Client: My target is the large ribosomal subunit protein uL24 from Candidatus Niyogibacteria, and my binder is an 81-residue helical minibinder.

Target sequence: MAHIIKKNDSVKILSGKNRGSVGKVLRILSKEGKVVVEGVNIIKKHRRPRRQGEKGQVVQMPSPVHFSNVMLVCPSCSKPNRVKIILDPKGRKSRVCRRCLAGIS

Starting binder: GHTAEELLRIFERFIEDFERRPGADPEIVAYYKMALKHLREERPTAEEMREIILYALDNFIDLMPPEIRRLYEEYKREIAQ

Predicted starting complex, target first:
């Protein structure tokens, strides 16, 4: 898969109930084409008690979103922008912000 | 402008045209096909879908030779209408 979005990127959600939300990429699920974004797509999950007599718990956790539903927020200009992929002088693919032209590691 | 369903058809046609070209990068083809699948599953509004598709196209256009860049520009114009 082409590497447009990486762990620790700040991203904006483009559609659905979380549209406009911004958060940090916590995890990439490459086989599913999905990403987990901090504070986004939060679901409540009931953890079953492990032992008799224990109460179950309600925990909140981010649920994965499709990678096509996120747009990089450029760390240099702090704006959501389209990214372009270019070849660096060593022939390696790198990411560049289309607005400010800064490299994105 | 286009409905969500029309945008999906235009994007699908772009993917077919892109894939038919000799030397089409299979990772980029897979990226576009997965994006199409996600759009069908999420069913975003036409405005949201247009933004998503244009973003997907812009990520790779600068790696393309001139004849493929023309293909990209033609589809980008149609999608942006």
């Amino acid at each position: 898969m082409a590497h447009i979005i990486k762990k620790n990127d700040s991203v904006k959600i483009l559609s659905g109930k979380n549209r406009g939300s911004v958060g940090k990429v916590l995890r990439i699920l490459s086989k599913e084409g999905k990403v987990v974004v901090e504070g986004v797509n939060i679901i409540k999950k009931h953890r079953r008690p492990r032992r008799q007599g224990e109460k179950g718990q309600v925990v909140q956790m981010p649920s994965p979103v499709h990678f096509s539903n996120v747009m990089l927020v450029c760390p240099s200009c702090s704006k959501p922008n389209r990214v372009k992929i270019i070849l660096d002088p060593k022939g390696r693919k790198s990411r560049v912000c289309r607005r400010c032209l800064a490299g994105i590691s | 402008g286009h409905t969500a369903e029309e945008l999906l058809r235009i994007f699908e046609r772009f993917i077919e045209d892109f894939e038919r070209r000799p030397g089409a990068d299979p990772e980029i083809v897979a990226y576009y096909k997965m994006a199409l699948k996600h759009l069908r599953e999420e069913r975003p509004t036409a405005e949201e879908m247009r933004e998503i598709i244009l973003y997907a196209l812009d990520n790779f256009i600068d790696l393309m030779p001139p004849e493929i860049r023309r293909l990209y520009e033609e589809y980008k114009r149609e999608i942006a209408q």

What is the site like?

Consultant: It spans the target's N-terminus, hydrophobic strand residues such as M71 and I85, and loops bearing R19, R82 and R98. Binder helices 2 and 3 face it. Every verdict on binding here comes from a prediction, and the structures too are computed rather than measured. Each step mutates the incumbent, the best binder so far, and is compared with it.

Client: The first step is L54D, in helix 3, where the leucine has no lasting contact with the target. Does it impair binding?

Consultant: No, it improves predicted binding and gives a new incumbent. D54 forms a salt bridge with target R82, so the gain likely comes from placing an acid beside that positive charge.

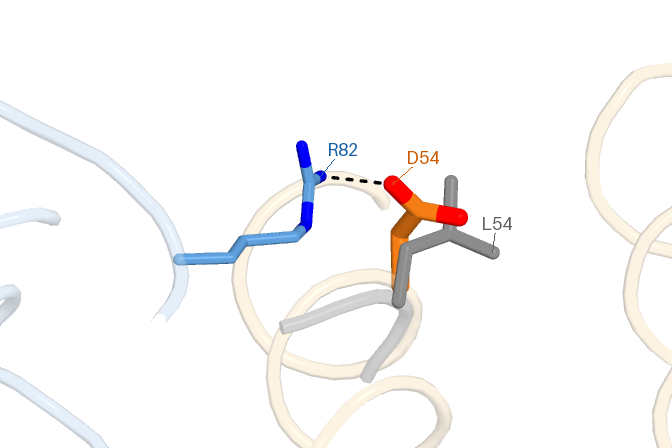
L54D beside target R82, with the old side chain gray, the new one orange and target residues blue. The close-ups each come from a single predicted structure, whose polar contacts are dashed; some don't hold up in repeat predictions, and the text doesn't count them.

Client: N59, in helix 3, rests against target I4. Is the binder improved by N59L?

Consultant: It appears so in the prediction, and the mutation is kept. L59 lies against target I85, and their backbones form a hydrogen bond. Binder D62 gains a salt bridge to target K84, while binder E48 loses one to target R19. Leucine probably suits this hydrophobic strand better than a polar amide does.

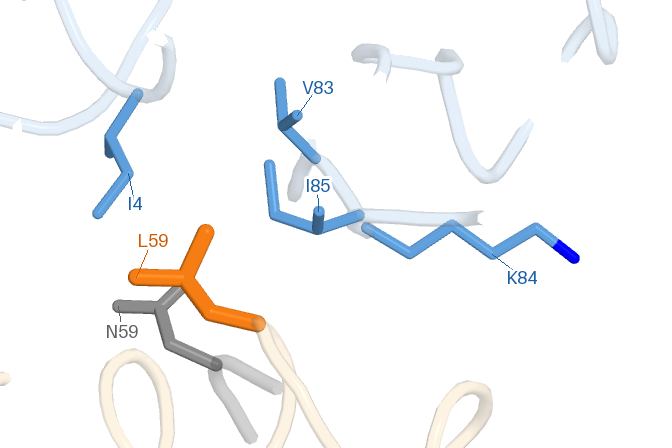
N59L with target I4, V83, K84 and I85.

Client: Y55, in helix 3, lies against target M71 and R82. Is Y55E deleterious to binding?

Consultant: Yes, it is predicted to be severely deleterious, so the incumbent stands. No reliable bound arrangement emerges. Glutamate might pair with an arginine, but presumably cannot replace the ring's broad packing surface.

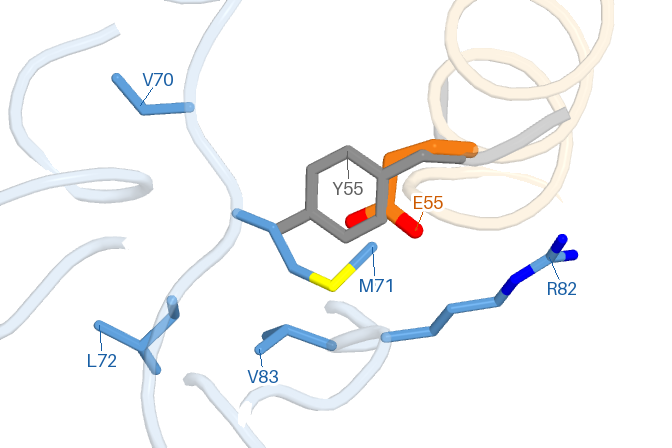
Y55E with target M71, L72 and R82.

Client: Next is E27Q/E41S/P44G/Y55D. In helix 2, E27 pairs with target K93 and E41 hydrogen-bonds to target H66. Loop residue P44 grazes target S15, and Y55 meets target M71 and R82. Does this impair binding?

Consultant: Yes, predicted binding is greatly impaired, and the set is dropped. The binder cannot be placed with confidence. Another acid at position 55 is a plausible cause, given Y55E, but the other mutations may contribute.

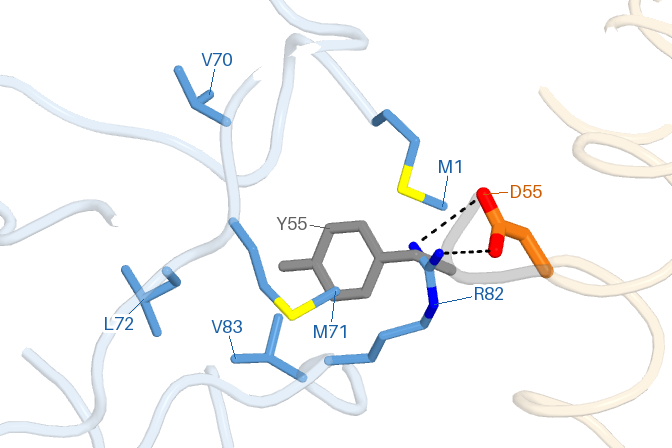
Y55D with target M71, L72 and R82.

Client: E48, in helix 3, contacts target S15 and R19 and hydrogen-bonds to the backbone of target G16. Is the binder improved by E48L?

Consultant: It appears not; predicted binding worsens sharply, and E48 stays. The complex is too uncertain to show new contacts. Leucine's side chain cannot accept that hydrogen bond, which may help anchor the helix to this target loop.

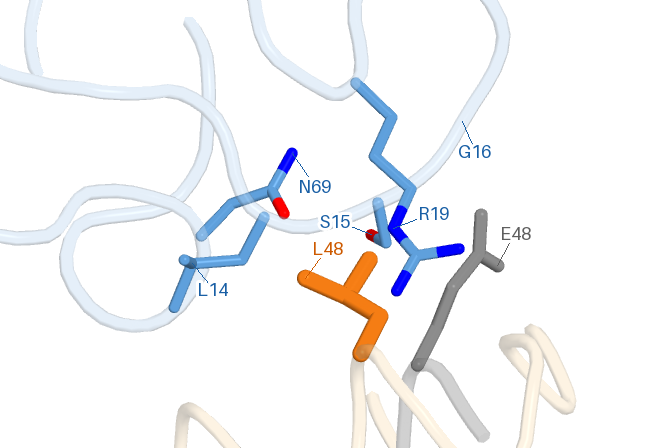
E48L, overlaid on the earlier design's pose, with target S15, G16 and R19.

Client: Consider D17E/E42D/L57M/I61E. D17 in helix 1 and L57 in helix 3 make no consistent target contact. E42 in helix 2 leans on target H66, and I61 in helix 3 brushes target R98. Is the set deleterious?

Consultant: No; it is predicted to be advantageous, and all four mutations enter the incumbent. E61 forms a salt bridge with target R98, which binder D62 gives up. D42 only grazes target H66, while E17 and M57 still lack steady contacts. Binder Y31 gains contact with target S68, and binder L63 with target K93. The new charge pair may explain the gain, but no mutation is isolated.

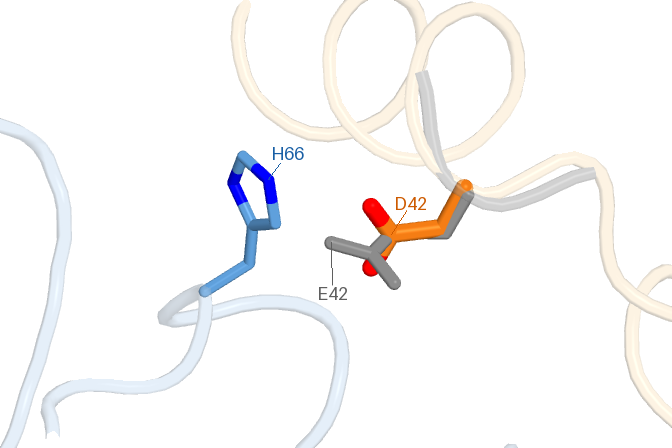
E42D beside target H66.

Client: A30, in helix 2, just reaches target M1. Does A30T impair binding?

Consultant: No; predicted binding is left about the same, and the incumbent keeps alanine. Threonine makes fuller contact with target M1, but that extra packing seems to add little.

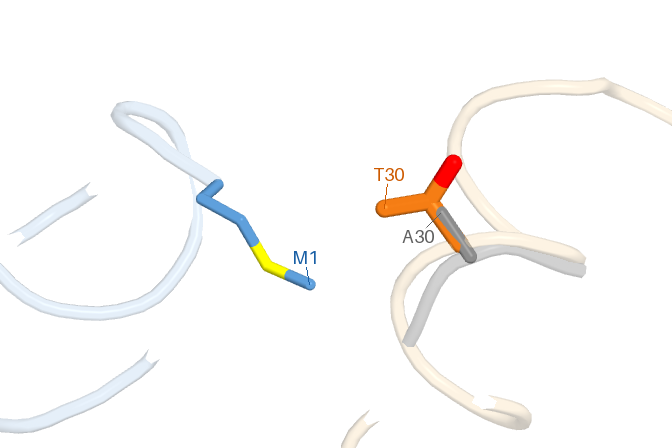
A30T beside target M1.

Client: Y31, in helix 2, sits against target M1, I4 and S68, and D42 grazes target H66. In helix 3, D58 pairs with target R82 and its backbone hydrogen-bonds to target R98, the partner of binder E61. Is the binder improved by Y31E/D42E/D58E/E61I?

Consultant: It appears not; computed binding is far worse, and none is kept. E31 contacts target M1 and A2 and hydrogen-bonds to their backbone, but leaves target I4 and S68. E42 has no stable contact, and E58 keeps its partners. I61 loses the bridge to target R98, though binder D62 regains it. Losing the ring may matter, but the causes cannot be separated.

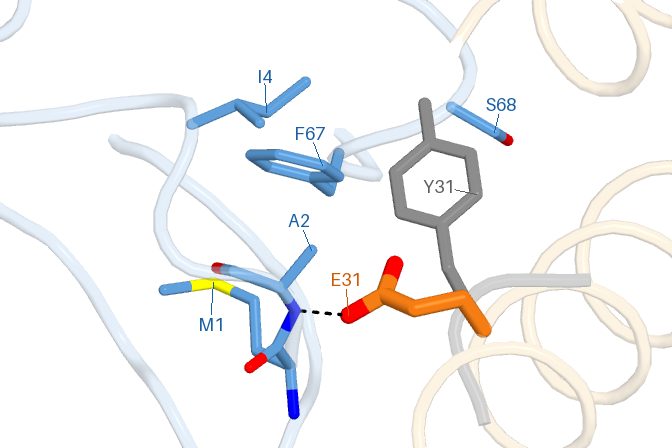
Y31E with target M1, A2, I4 and S68.

Client: Now M34K/D42E/M49A/E61R. M34, in helix 2, nestles against target M1, G33 and F67, while M49 in helix 3 has no regular target contact. D42 and E61 meet target H66 and R98 as before. Is this deleterious?

Consultant: Yes, strongly deleterious in the prediction, so the incumbent holds. K34 retains only target F67, R61 has no steady partner, and contacts at 42 and 49 are unchanged. Binder Y31 and H38 lose their interactions with target S68. Added positive charge plausibly suits neither the hydrophobic patch nor the arginine, though neither mutation is tested alone.

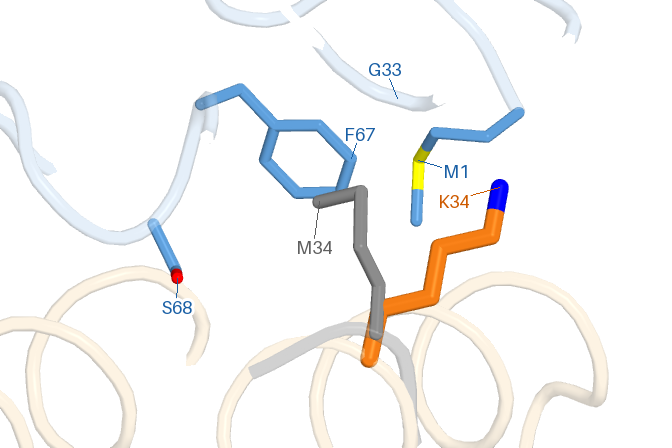
M34K with target M1, G33, F67 and S68.

Client: Take E27W/Y31K/D62A/L63M. E27 engages the target's M1 backbone, H3 and K93, and Y31 covers target M1, I4 and S68. In helix 3, D62 pairs with target K84, and L63 contacts target I85, I86, L87 and K93. Does this impair binding?

Consultant: Yes, modelled binding is badly impaired, and the set is discarded. There is no trustworthy pose to inspect. Removing acids that face lysines, along with the tyrosine's packing, could account for it.

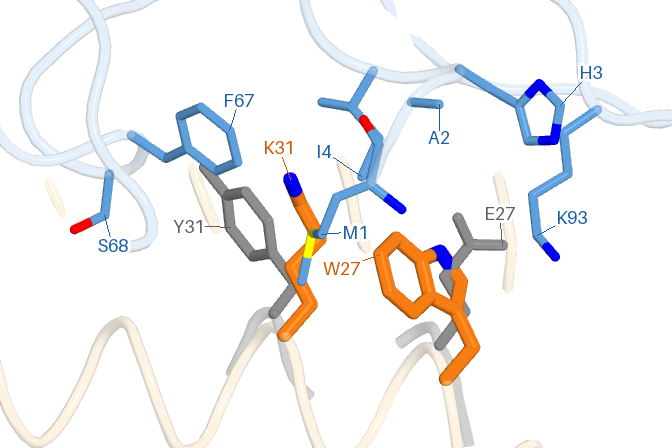
Y31K and E27W, overlaid on the earlier design's pose, with target M1, H3, I4, S68 and K93.

Client: E47, in helix 3, lies along target R19 and forms a salt bridge with it. Is the binder improved by E47A?

Consultant: It appears not; predicted binding hardly changes, and E47 stays. Alanine only skims target R19, and binder D62 gains contact with target I86. This bridge seems dispensable, perhaps because binder E51 also pairs with that arginine.

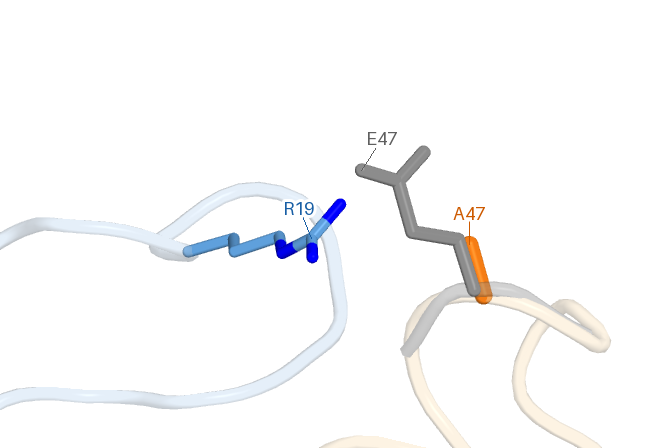
E47A beside target R19.

Client: In E27D/Y31E/E47Y/F60D, the old E27 and Y31 both hold the target's N-terminus, E47 pairs with target R19, and F60 in helix 3 presses on target I4 and I85. Is the combination deleterious?

Consultant: Yes, it is computed to be highly deleterious and is not kept. D27 and D60 lose steady contact, E31 again trades target I4 and S68 for bonds to the N-terminal backbone, and Y47 rests on target R19. New salt bridges elsewhere apparently cannot offset the lost aromatic packing and the shorter reach at 27, though each share is unknown.

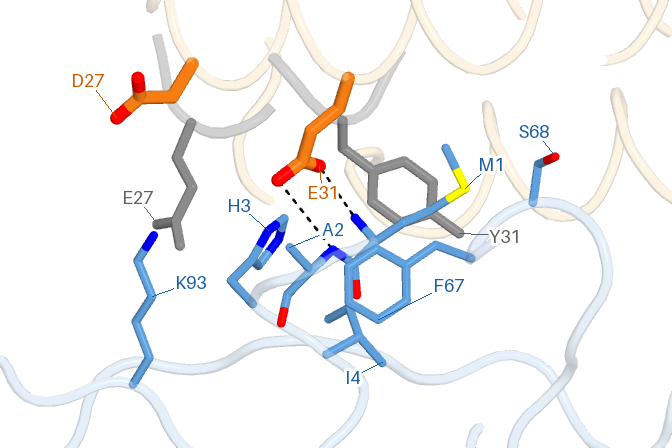
Y31E and E27D with target M1, A2, H3, I4 and K93.

Client: I52, in helix 3, sits against target L14. Does I52T impair binding?

Consultant: Yes, predicted binding is impaired, so isoleucine remains. Threonine scarcely reaches target L14 and S68, and binder Y55 loses its hydrogen bond to the backbone of target L72. A smaller, more polar side chain probably fills this spot less well.

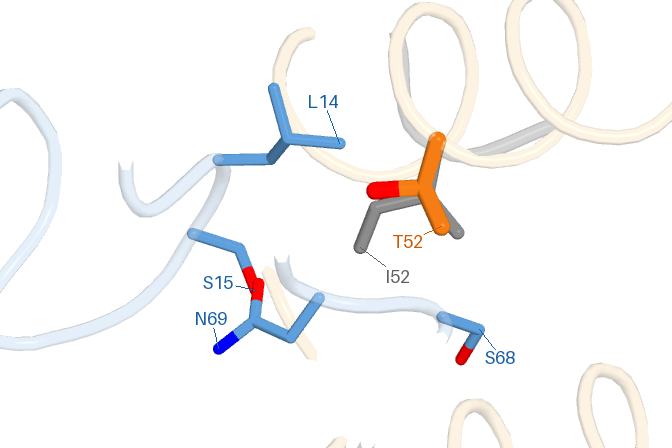
I52T with target L14 and S68.

Client: E27 hydrogen-bonds to the target's M1 backbone, touches target H3 and pairs with target K93. Is the binder improved by E27M alone?

Consultant: It appears not; expected binding worsens greatly, and E27 stays. Methionine merely rests on target M1. The carboxylate's hydrogen bond and charge pair likely matter, which may also bear on the earlier sets that changed this position.

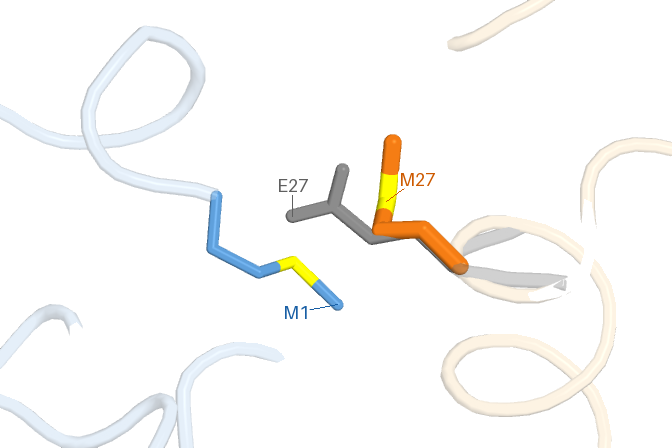
E27M beside target M1, with the old binder overlaid on the new pose.

Client: What of E17D/D54L/L59N/E61R? E17 has no steady target contact, and D54 by now only brushes target R82. L59 contacts target V83 and I85, with a backbone bond to the latter, and E61 pairs with target R98. Is this deleterious?

Consultant: Yes, very deleterious by prediction, and the incumbent is unchanged. Contacts at 17 and 54 stay similar, but N59 retreats to target I4, and R61 puts a positive charge near target R98. Binder E27 and Y31 also lose interactions with target M1. Lost strand contact and charge repulsion probably combine.

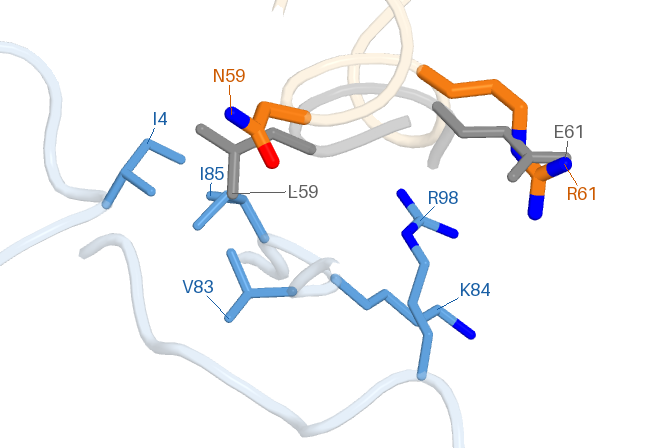
L59N and E61R with target I4, V83, I85 and R98.

Client: E48 still touches target S15 and R19 and bonds to the backbone of target G16. Does E48Y impair binding?

Consultant: Yes, modelled binding is impaired, and glutamate is retained. Tyrosine keeps the packing but not the hydrogen bond. Binder E47 also loses its bridge to target R19, and binder E51 its contact with target L14. Together with E48L, this suggests that bulk cannot stand in for the carboxylate.

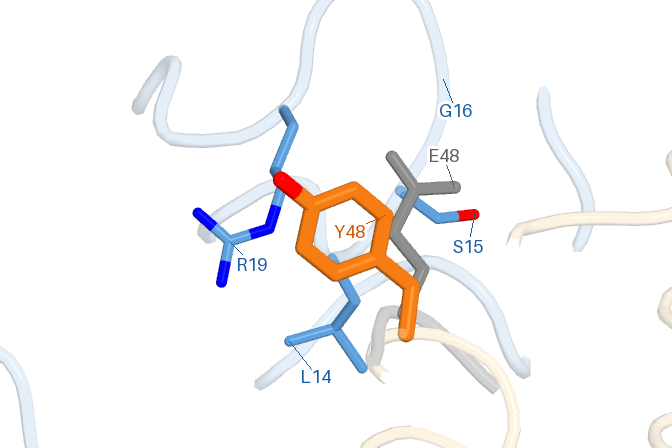
E48Y with target L14, S15, G16 and R19.

Client: Which design is best overall?

Consultant: The incumbent carrying D17E/E42D/L54D/L57M/N59L/I61E. Its interface is confidently modelled, and its predicted binding is far better than the starting binder's.

Its sequence: GHTAEELLRIFERFIEEFERRPGADPEIVAYYKMALKHLREDRPTAEEMREIIDYAMDLFEDLMPPEIRRLYEEYKREIAQ

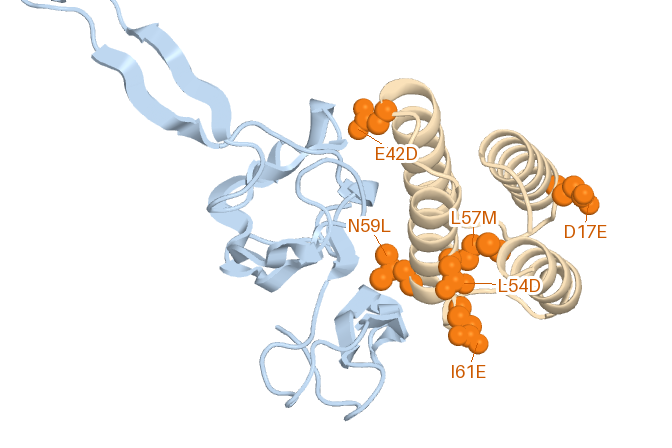
The whole final complex, with the target pale blue, the binder pale orange and side chains that differ from the start as orange spheres.

Client: So what does this target want from a binder?

Consultant: The predictions favor hydrophobic packing bordered by well-placed acids. Single mutations support tyrosine at binder position 55 against target M71 and R82, isoleucine at 52 against target L14, and leucine at 59 against target V83 and I85. They also support glutamate at 27 for the target's N-terminus and K93, glutamate at 48 for the target's G16 backbone, and aspartate at 54 near target R82.

Binder Y31, M34, F60 and L63 extend the packing, while D58, E61 and D62 pair with target R82, R98 and K84 respectively, though these change only in combination. Binder positions 30 and 47 tolerate the single mutations tried. The predictions argue against swapping interface rings for charged side chains, putting a small polar residue at 52, removing the carboxylates at 27 and 48 and, less certainly, adding positive charge at 34 or 61.